# Edits to a minibinder against an archaeal Sm domain protein

The target, an Sm domain-containing protein from a Candidatus Verstraetearchaeota archaeon, has the sequence: MPRRKLEESAAAKLKRYINKQVEVHLIDGKTIQGILSQVDEEFLNIFLEEAKDGQGRYLPAVFVSGGSISYVSVLPSTEDITRQENLEEKVLELLRGNSDLTISEIAKLLNETPSKIRSVISKLRRSGLIDSRSFKVR

The starting design is a minibinder of 72 residues: MVEARARRKEEAIEAIQPFIIRALDAADDGDDHDVGHGRRPPYAAFLLRFFLQFLERSDPDDIYIYIPRIRD

In silico complex, binder last:
Amino acid sequence: MPRRKLEESAAAKLKRYINKQVEVHLIDGKTIQGILSQVDEEFLNIFLEEAKDGQGRYLPAVFVSGGSISYVSVLPSTEDITRQENLEEKVLELLRGNSDLTISEIAKLLNETPSKIRSVISKLRRSGLIDSRSFKVR
Amino acid sequence: MVEARARRKEEAIEAIQPFIIRALDAADDGDDHDVGHGRRPPYAAFLLRFFLQFLERSDPDDIYIYIPRIRD
Repeated sequence: MPRRKLEESAAAKLKRYINKQVEVHLIDGKTIQGILSQVDEEFLNIFLEEAKDGQGRYLPAVFVSGGSISYVSVLPSTEDITRQENLEEKVLELLRGNSDLTISEIAKLLNETPSKIRSVISKLRRSGLIDSRSFKVR
Repeated sequence: MVEARARRKEEAIEAIQPFIIRALDAADDGDDHDVGHGRRPPYAAFLLRFFLQFLERSDPDDIYIYIPRIRD
């Protein structure tokens, strides 16, 4: 395989987030938040829908040329945040009842993938809600 | 940076035309017309195609266009 530098273009990275809420930071310091509708992979031209500017003005459709962009931030959806928080509480409650549960057992009980449960447990440990080396709830 | 507003597809095309024309003029200074080396289309052609594809797909009633200010 040819040698590849690990830099993927900003446009190619951004295309993964089509239909997600983003915040575009323009080169003059203004911001526009909206749903990422299209990305031009060659030159980072983008379209947003249902956007708002920093003053709260509603912009139904927005074209932003790549030369006008400083950077783009992807915003999590409210539904993703709520679902994640609910899952975290369910895992914590299960571990309060039985700290000997394995990741596979928790995943089966909650109808989630083991990978998702591992991610949740890592967050609970970082937050101090369970012990860093066991599943004991604090 | 320049903000333009259009309420129809035709107005949106008219609003972006000066930027397209300036991009074409800049490419003429360094444009590569040789075929056979797999050169990508000029920036202006990509921009126009991308813009028209969005207008056709979305058919927006009200569009805001942000392009870089072109120095006189």

The site is a β-sheet surface and its neighboring loops. The binder's second strand pairs with the target backbone at A61, F63 and S65, while its second helix lies across target F43, F47 and F63. At the edge, binder E3 forms a salt bridge with target R57.

All structures and outcomes here come from computation, not experiment. Each mutant is compared with the baseline, the best design up to that point.

## F50Y and F54Y

With F50Y and F54Y, binding would probably be compromised. Both phenylalanines project from the binder's second helix onto target Q38 and F47, and F50 also reaches V39, D40, N45 and F63. The mutant has no reliable pose, but a hydroxyl may be hard to accommodate at the closely surrounded position 50.

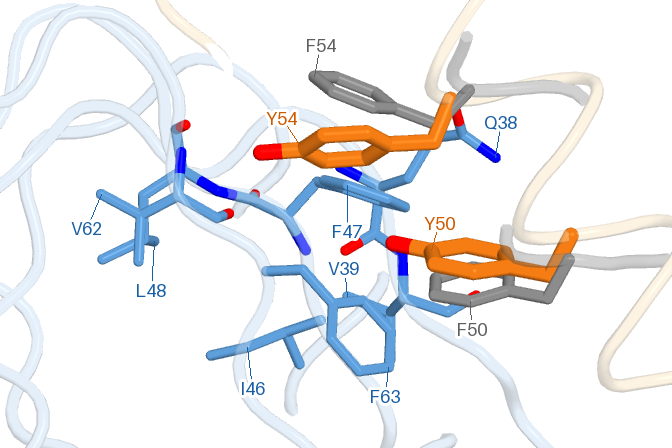
F50Y and F54Y overlaid on the baseline pose near target Q38, F47 and F63, with old side chains gray, new ones orange and target residues blue. The close-ups each come from a single predicted structure, whose polar contacts are dashed; only those that persist from model to model count as bonds in the text.

## R40A and F54H

When R40A and F54H are applied, contact with the target should weaken. Binder R40, in a loop, has no stable contact, whereas F54 rests on target Q38, F47 and A61. The smaller, more polar histidine may cover this patch poorly, though the mutant's placement is uncertain.

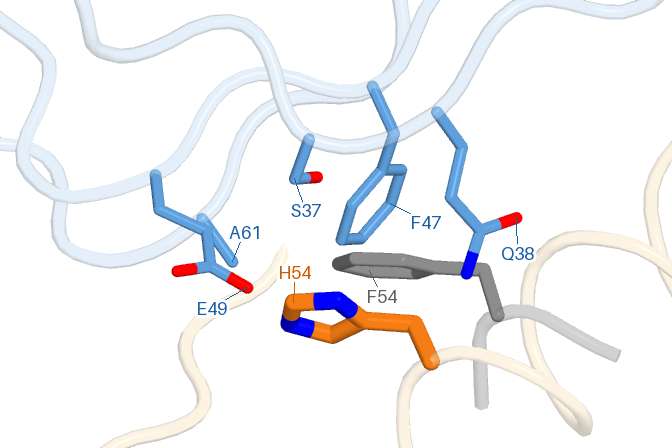
F54H beside target Q38, F47 and A61.

## D62E and R71P

The D62E and R71P mutant's engagement with the target likely intensifies. On the binder's pairing strand, glutamate touches target P60 as aspartate does, and loop position 71 makes no lasting contact either way. Binder I63 gains packing against target F47, hinting at a better-seated strand. Both edits enter the baseline.

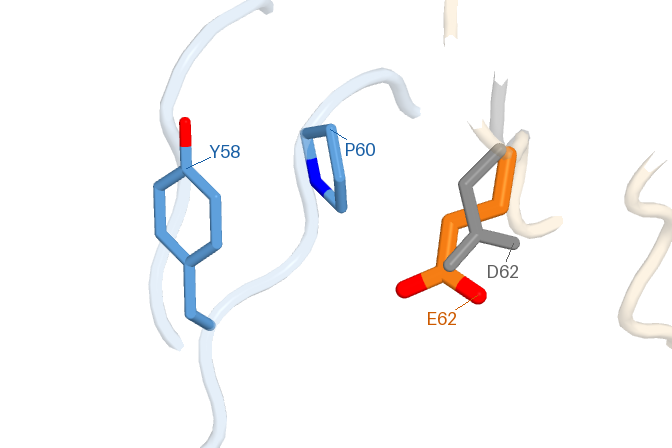
D62E beside target Y58 and P60.

## M1K and F54W

The binder is altered by M1K and F54W, and its predicted grip is greatly loosened. Binder M1 lies against target L26, D28 and S68, where lysine would bring a charge close to the leucine. Tryptophan adds bulk at position 54, beside target F47. With no dependable pose, either edit could be responsible.

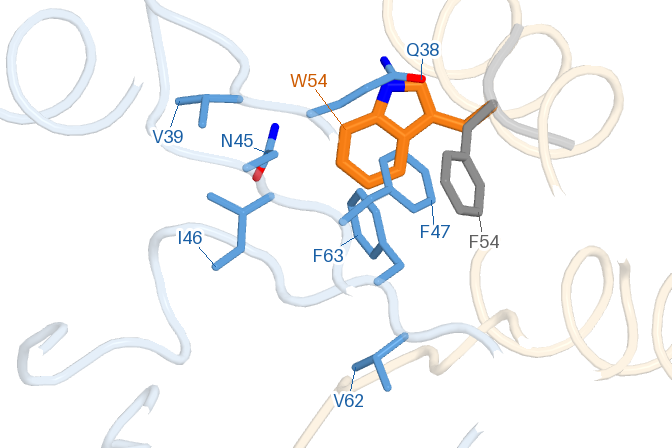
F54W overlaid on the baseline pose near target Q38, F47 and F63.

## F51V and F54W

After F51V and F54W, the binder is expected to lose affinity. W54 hydrogen-bonds to target S37 and E49 and lies on F47, A61 and V62. However, binder F51 spans target F47 and F63, and valine reaches only F47. Binder L47 also loses target F63 as helix contacts rearrange, so the new bonds apparently fail to repay the lost hydrophobic cover.

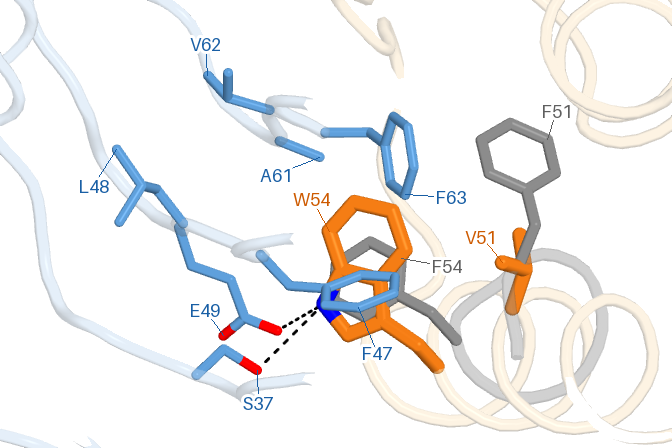
F51V and F54W among target S37, F47, E49 and F63.

## E3K and R40Q

Once E3K and R40Q are made, binding is expected to decrease. Lysine on the binder's first strand replaces the acidic partner of target R57 with a like charge. That seems a likelier cause than changing binder R40, which holds no steady contact, although the mutant cannot be placed with confidence.

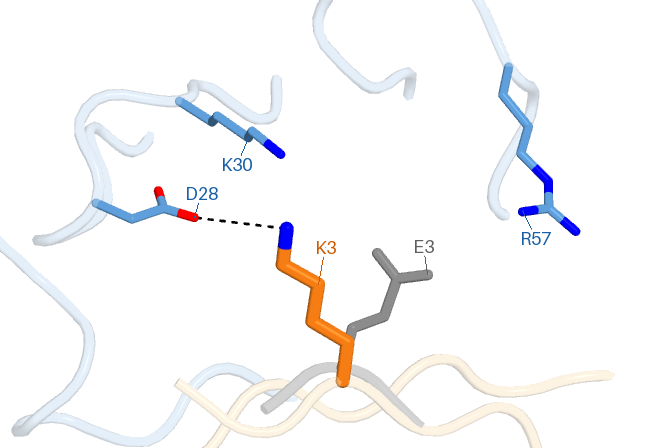
E3K near target D28, K30 and R57.

## F50Y and F54D

If F50Y and F54D were made, binding would probably be severely compromised. No credible pose emerges. Besides adding a hydroxyl at position 50, this mutant removes the ring lying on target F47 and puts a carboxylate near target E49, plausibly trading packing for repulsion.

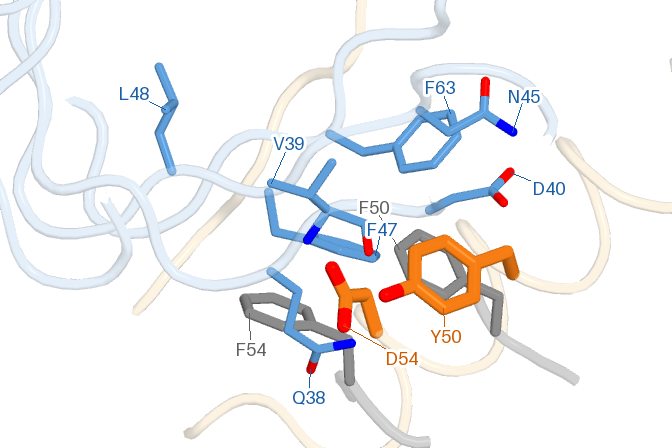
F50Y and F54D overlaid on the baseline pose near target D40, F47 and F63.

## E62K and Y64F

When E62K and Y64F are applied, contact should weaken sharply. Binder E62 touches target P60, while Y64 leans on target L59 and pairs with the backbone of A61 and F63. Phenylalanine could keep those backbone bonds, so the charge reversal is suspect, but the unresolved pose leaves the cause open.

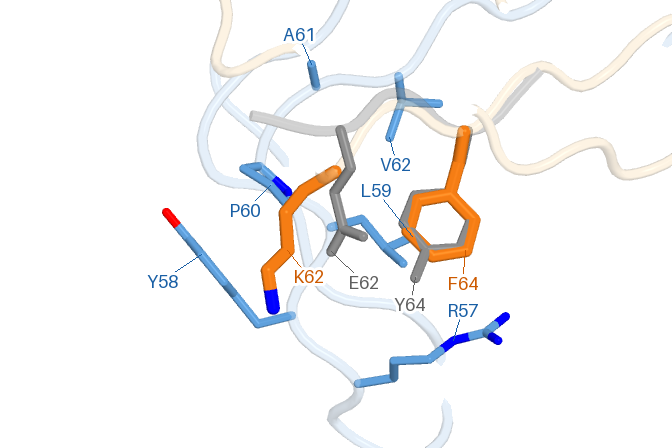
E62K and Y64F along target L59, P60 and A61.

## H33R and F54Y

Engagement by the H33R and F54Y mutant likely intensifies. Binder loop position 33 stays free of stable contacts. Y54 keeps a ring on target F47 and hydrogen-bonds to E49, while binder S58 loses its bond to E49 and binder Y66 its bond to target S68. Tyrosine seems suited to this border between hydrophobic and acidic surface, which points toward F50Y as the liability in the first mutant. Both edits are kept.

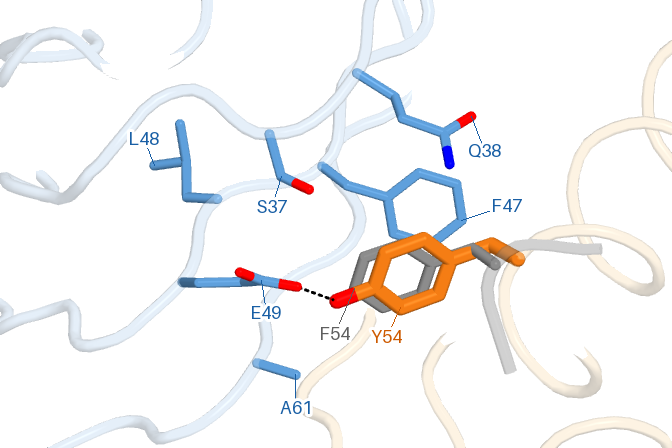
F54Y beside target F47 and E49.

## S58K and E62Y

With S58K and E62Y, the modelled grip is greatly loosened. Binder S58, on the second helix, only grazes target E49, while E62 now bonds to the backbone of target A61 as well as touching P60. Lysine might seem a good partner for E49, but no convincing pose results. Losing the acid at position 62 is one possible reason.

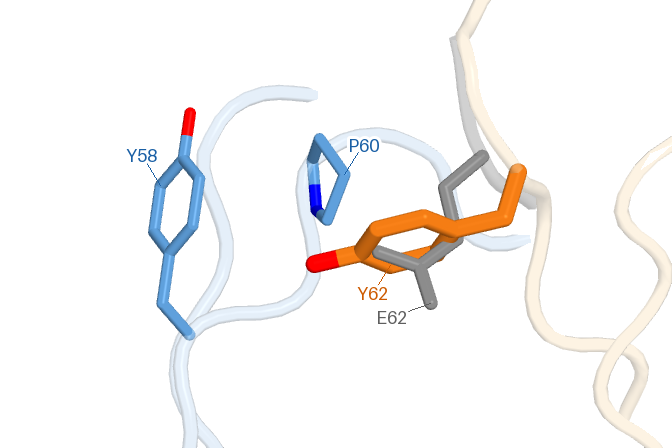
E62Y beside target Y58 and P60.

## E3L and R57Q

After E3L and R57Q, the binder shows a predicted loss in affinity. Leucine cannot form a salt bridge and merely brushes target R57. The binder's own position 57, on the second helix, hardly meets target Q38 with either side chain, so the lost ion pair is the simplest explanation.

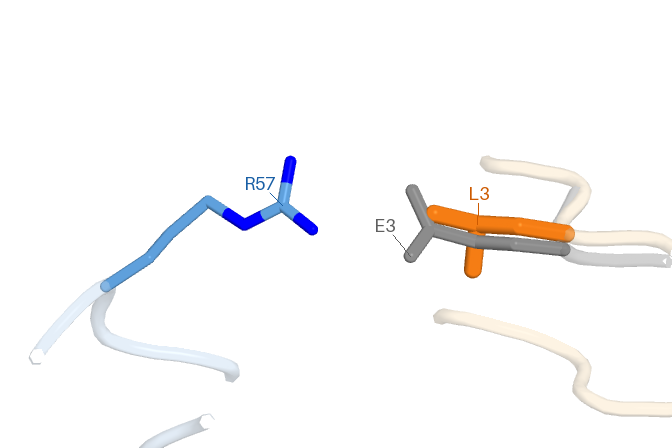
E3L beside target R57.

## M1H and I65T

Once M1H and I65T are introduced, binding is expected to fall steeply. Binder M1 covers target L26, and I65, on the pairing strand, presses on target F63. Both replacements are more polar and may suit these hydrophobic partners poorly, though there is no trustworthy pose to confirm it.

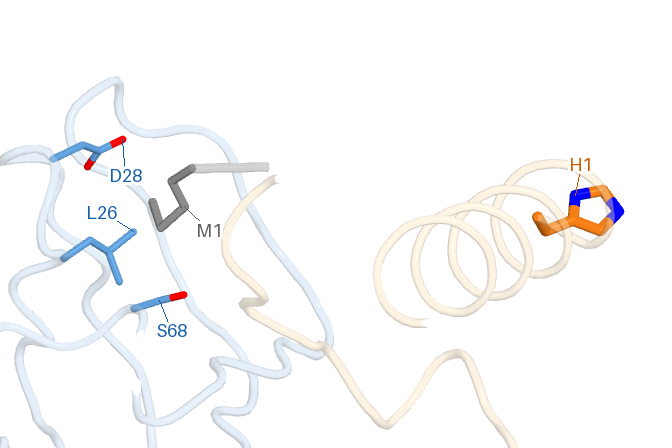
M1H overlaid on the baseline pose near target L26, D28 and S68.

## I63A and Y64W

If I63A and Y64W were made, binding would probably suffer badly. Binder I63 fits against target F47, A61 and V62, and Y64 against L59 and P60. Alanine could leave a gap and tryptophan could crowd the paired strands, but the mutant's position is too uncertain to tell.

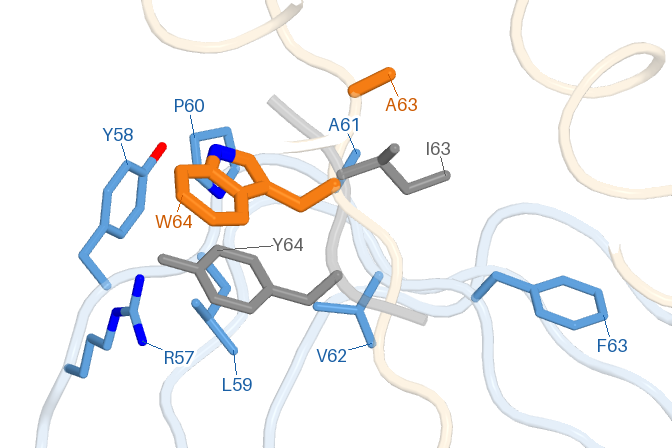
I63A and Y64W along target L59, P60, A61 and V62.

## F46M and I67T

When F46M and I67T are applied, contact should strengthen. On the second helix, binder F46 meets target D40 and F43, whereas methionine meets E42 and F43. Its flexible chain may fit this acidic loop more easily. Strand position 67 only skims target F63, S65 and S68, before and after. Both edits join the baseline.

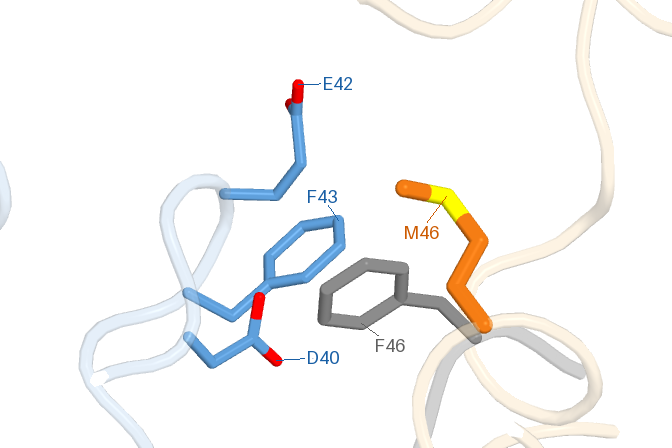
F46M beside target D40, E42 and F43.

## E3D and T67S

The E3D and T67S mutant's engagement likely fades markedly, and no firm pose is found. Aspartate keeps the charge but may be too short to reach target R57. Serine removes a methyl group that has little to do with the target, though it could help stabilize the binder's strand.

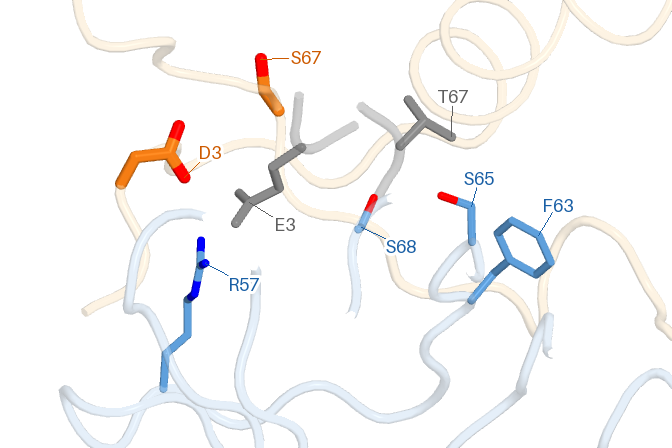
E3D and T67S overlaid on the baseline pose near target R57, F63, S65 and S68.

## L24R and R69E

The binder is altered by L24R and R69E, and its predicted grip is tightened. Neither position 24, on the first helix, nor position 69, in a loop, holds a steady target contact before or after. Binder M1 gains target I27 and binder I63 loses target V62, but these shifts do not explain the gain. Both edits are carried forward.

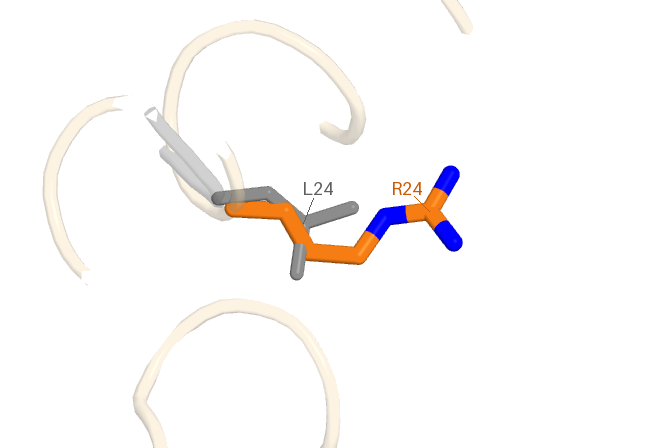
L24R, with no target residue close enough to be drawn.

## L47A and F50Y

After L47A and F50Y, the computed affinity drops far below the baseline. Binder L47 packs against target N45 and F63, whereas alanine just grazes D40. Y50 gives up the broad footprint of phenylalanine and scarcely reaches target F47. Binder Y43 and Y54 also lose hydrogen bonds to target N45 and E49, suggesting that the helix is unseated.

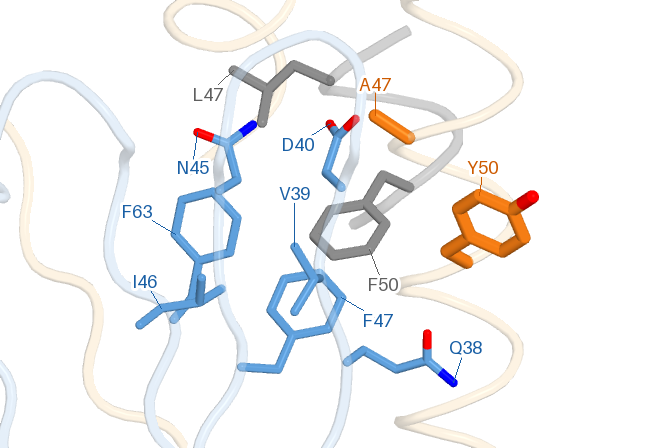
L47A and F50Y near target D40, N45, F47 and F63.

## The final design

The best design carries L24R, H33R, F46M, F54Y, D62E, I67T, R69E and R71P. It is predicted to bind far better than the start, with a confidently modelled interface.

Its sequence is: MVEARARRKEEAIEAIQPFIIRARDAADDGDDRDVGHGRRPPYAAMLLRFFLQYLERSDPDEIYIYTPEIPD

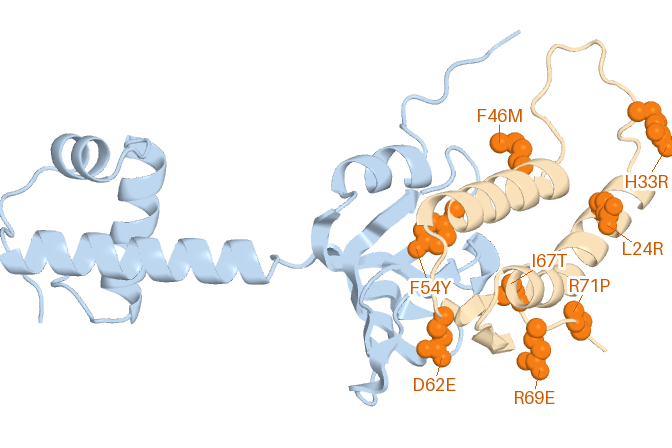
The final complex, with the target pale blue, the binder pale orange and side chains that differ from the start as orange spheres.

## What this target wants

The predictions favor a paired strand beside a hydrophobic core. Binder E62, Y64 and Y66 supply the backbone hydrogen bonds, while binder L47, F50, F51, I63 and I65 cover target F47 and F63 with sizeable nonpolar side chains. Around that core, they favor methionine at binder positions 1 and 46, glutamate at 3 facing target R57, and tyrosine at 54, resting on target F47 and bonding to E49.

They disfavor smaller or more polar core residues, including tyrosine at 50, as well as histidine, aspartate or tryptophan at 54, lysine or tyrosine at 62, and lysine, leucine or aspartate at 3. Because every mutant pairs two edits, each preference for an individual residue remains an inference.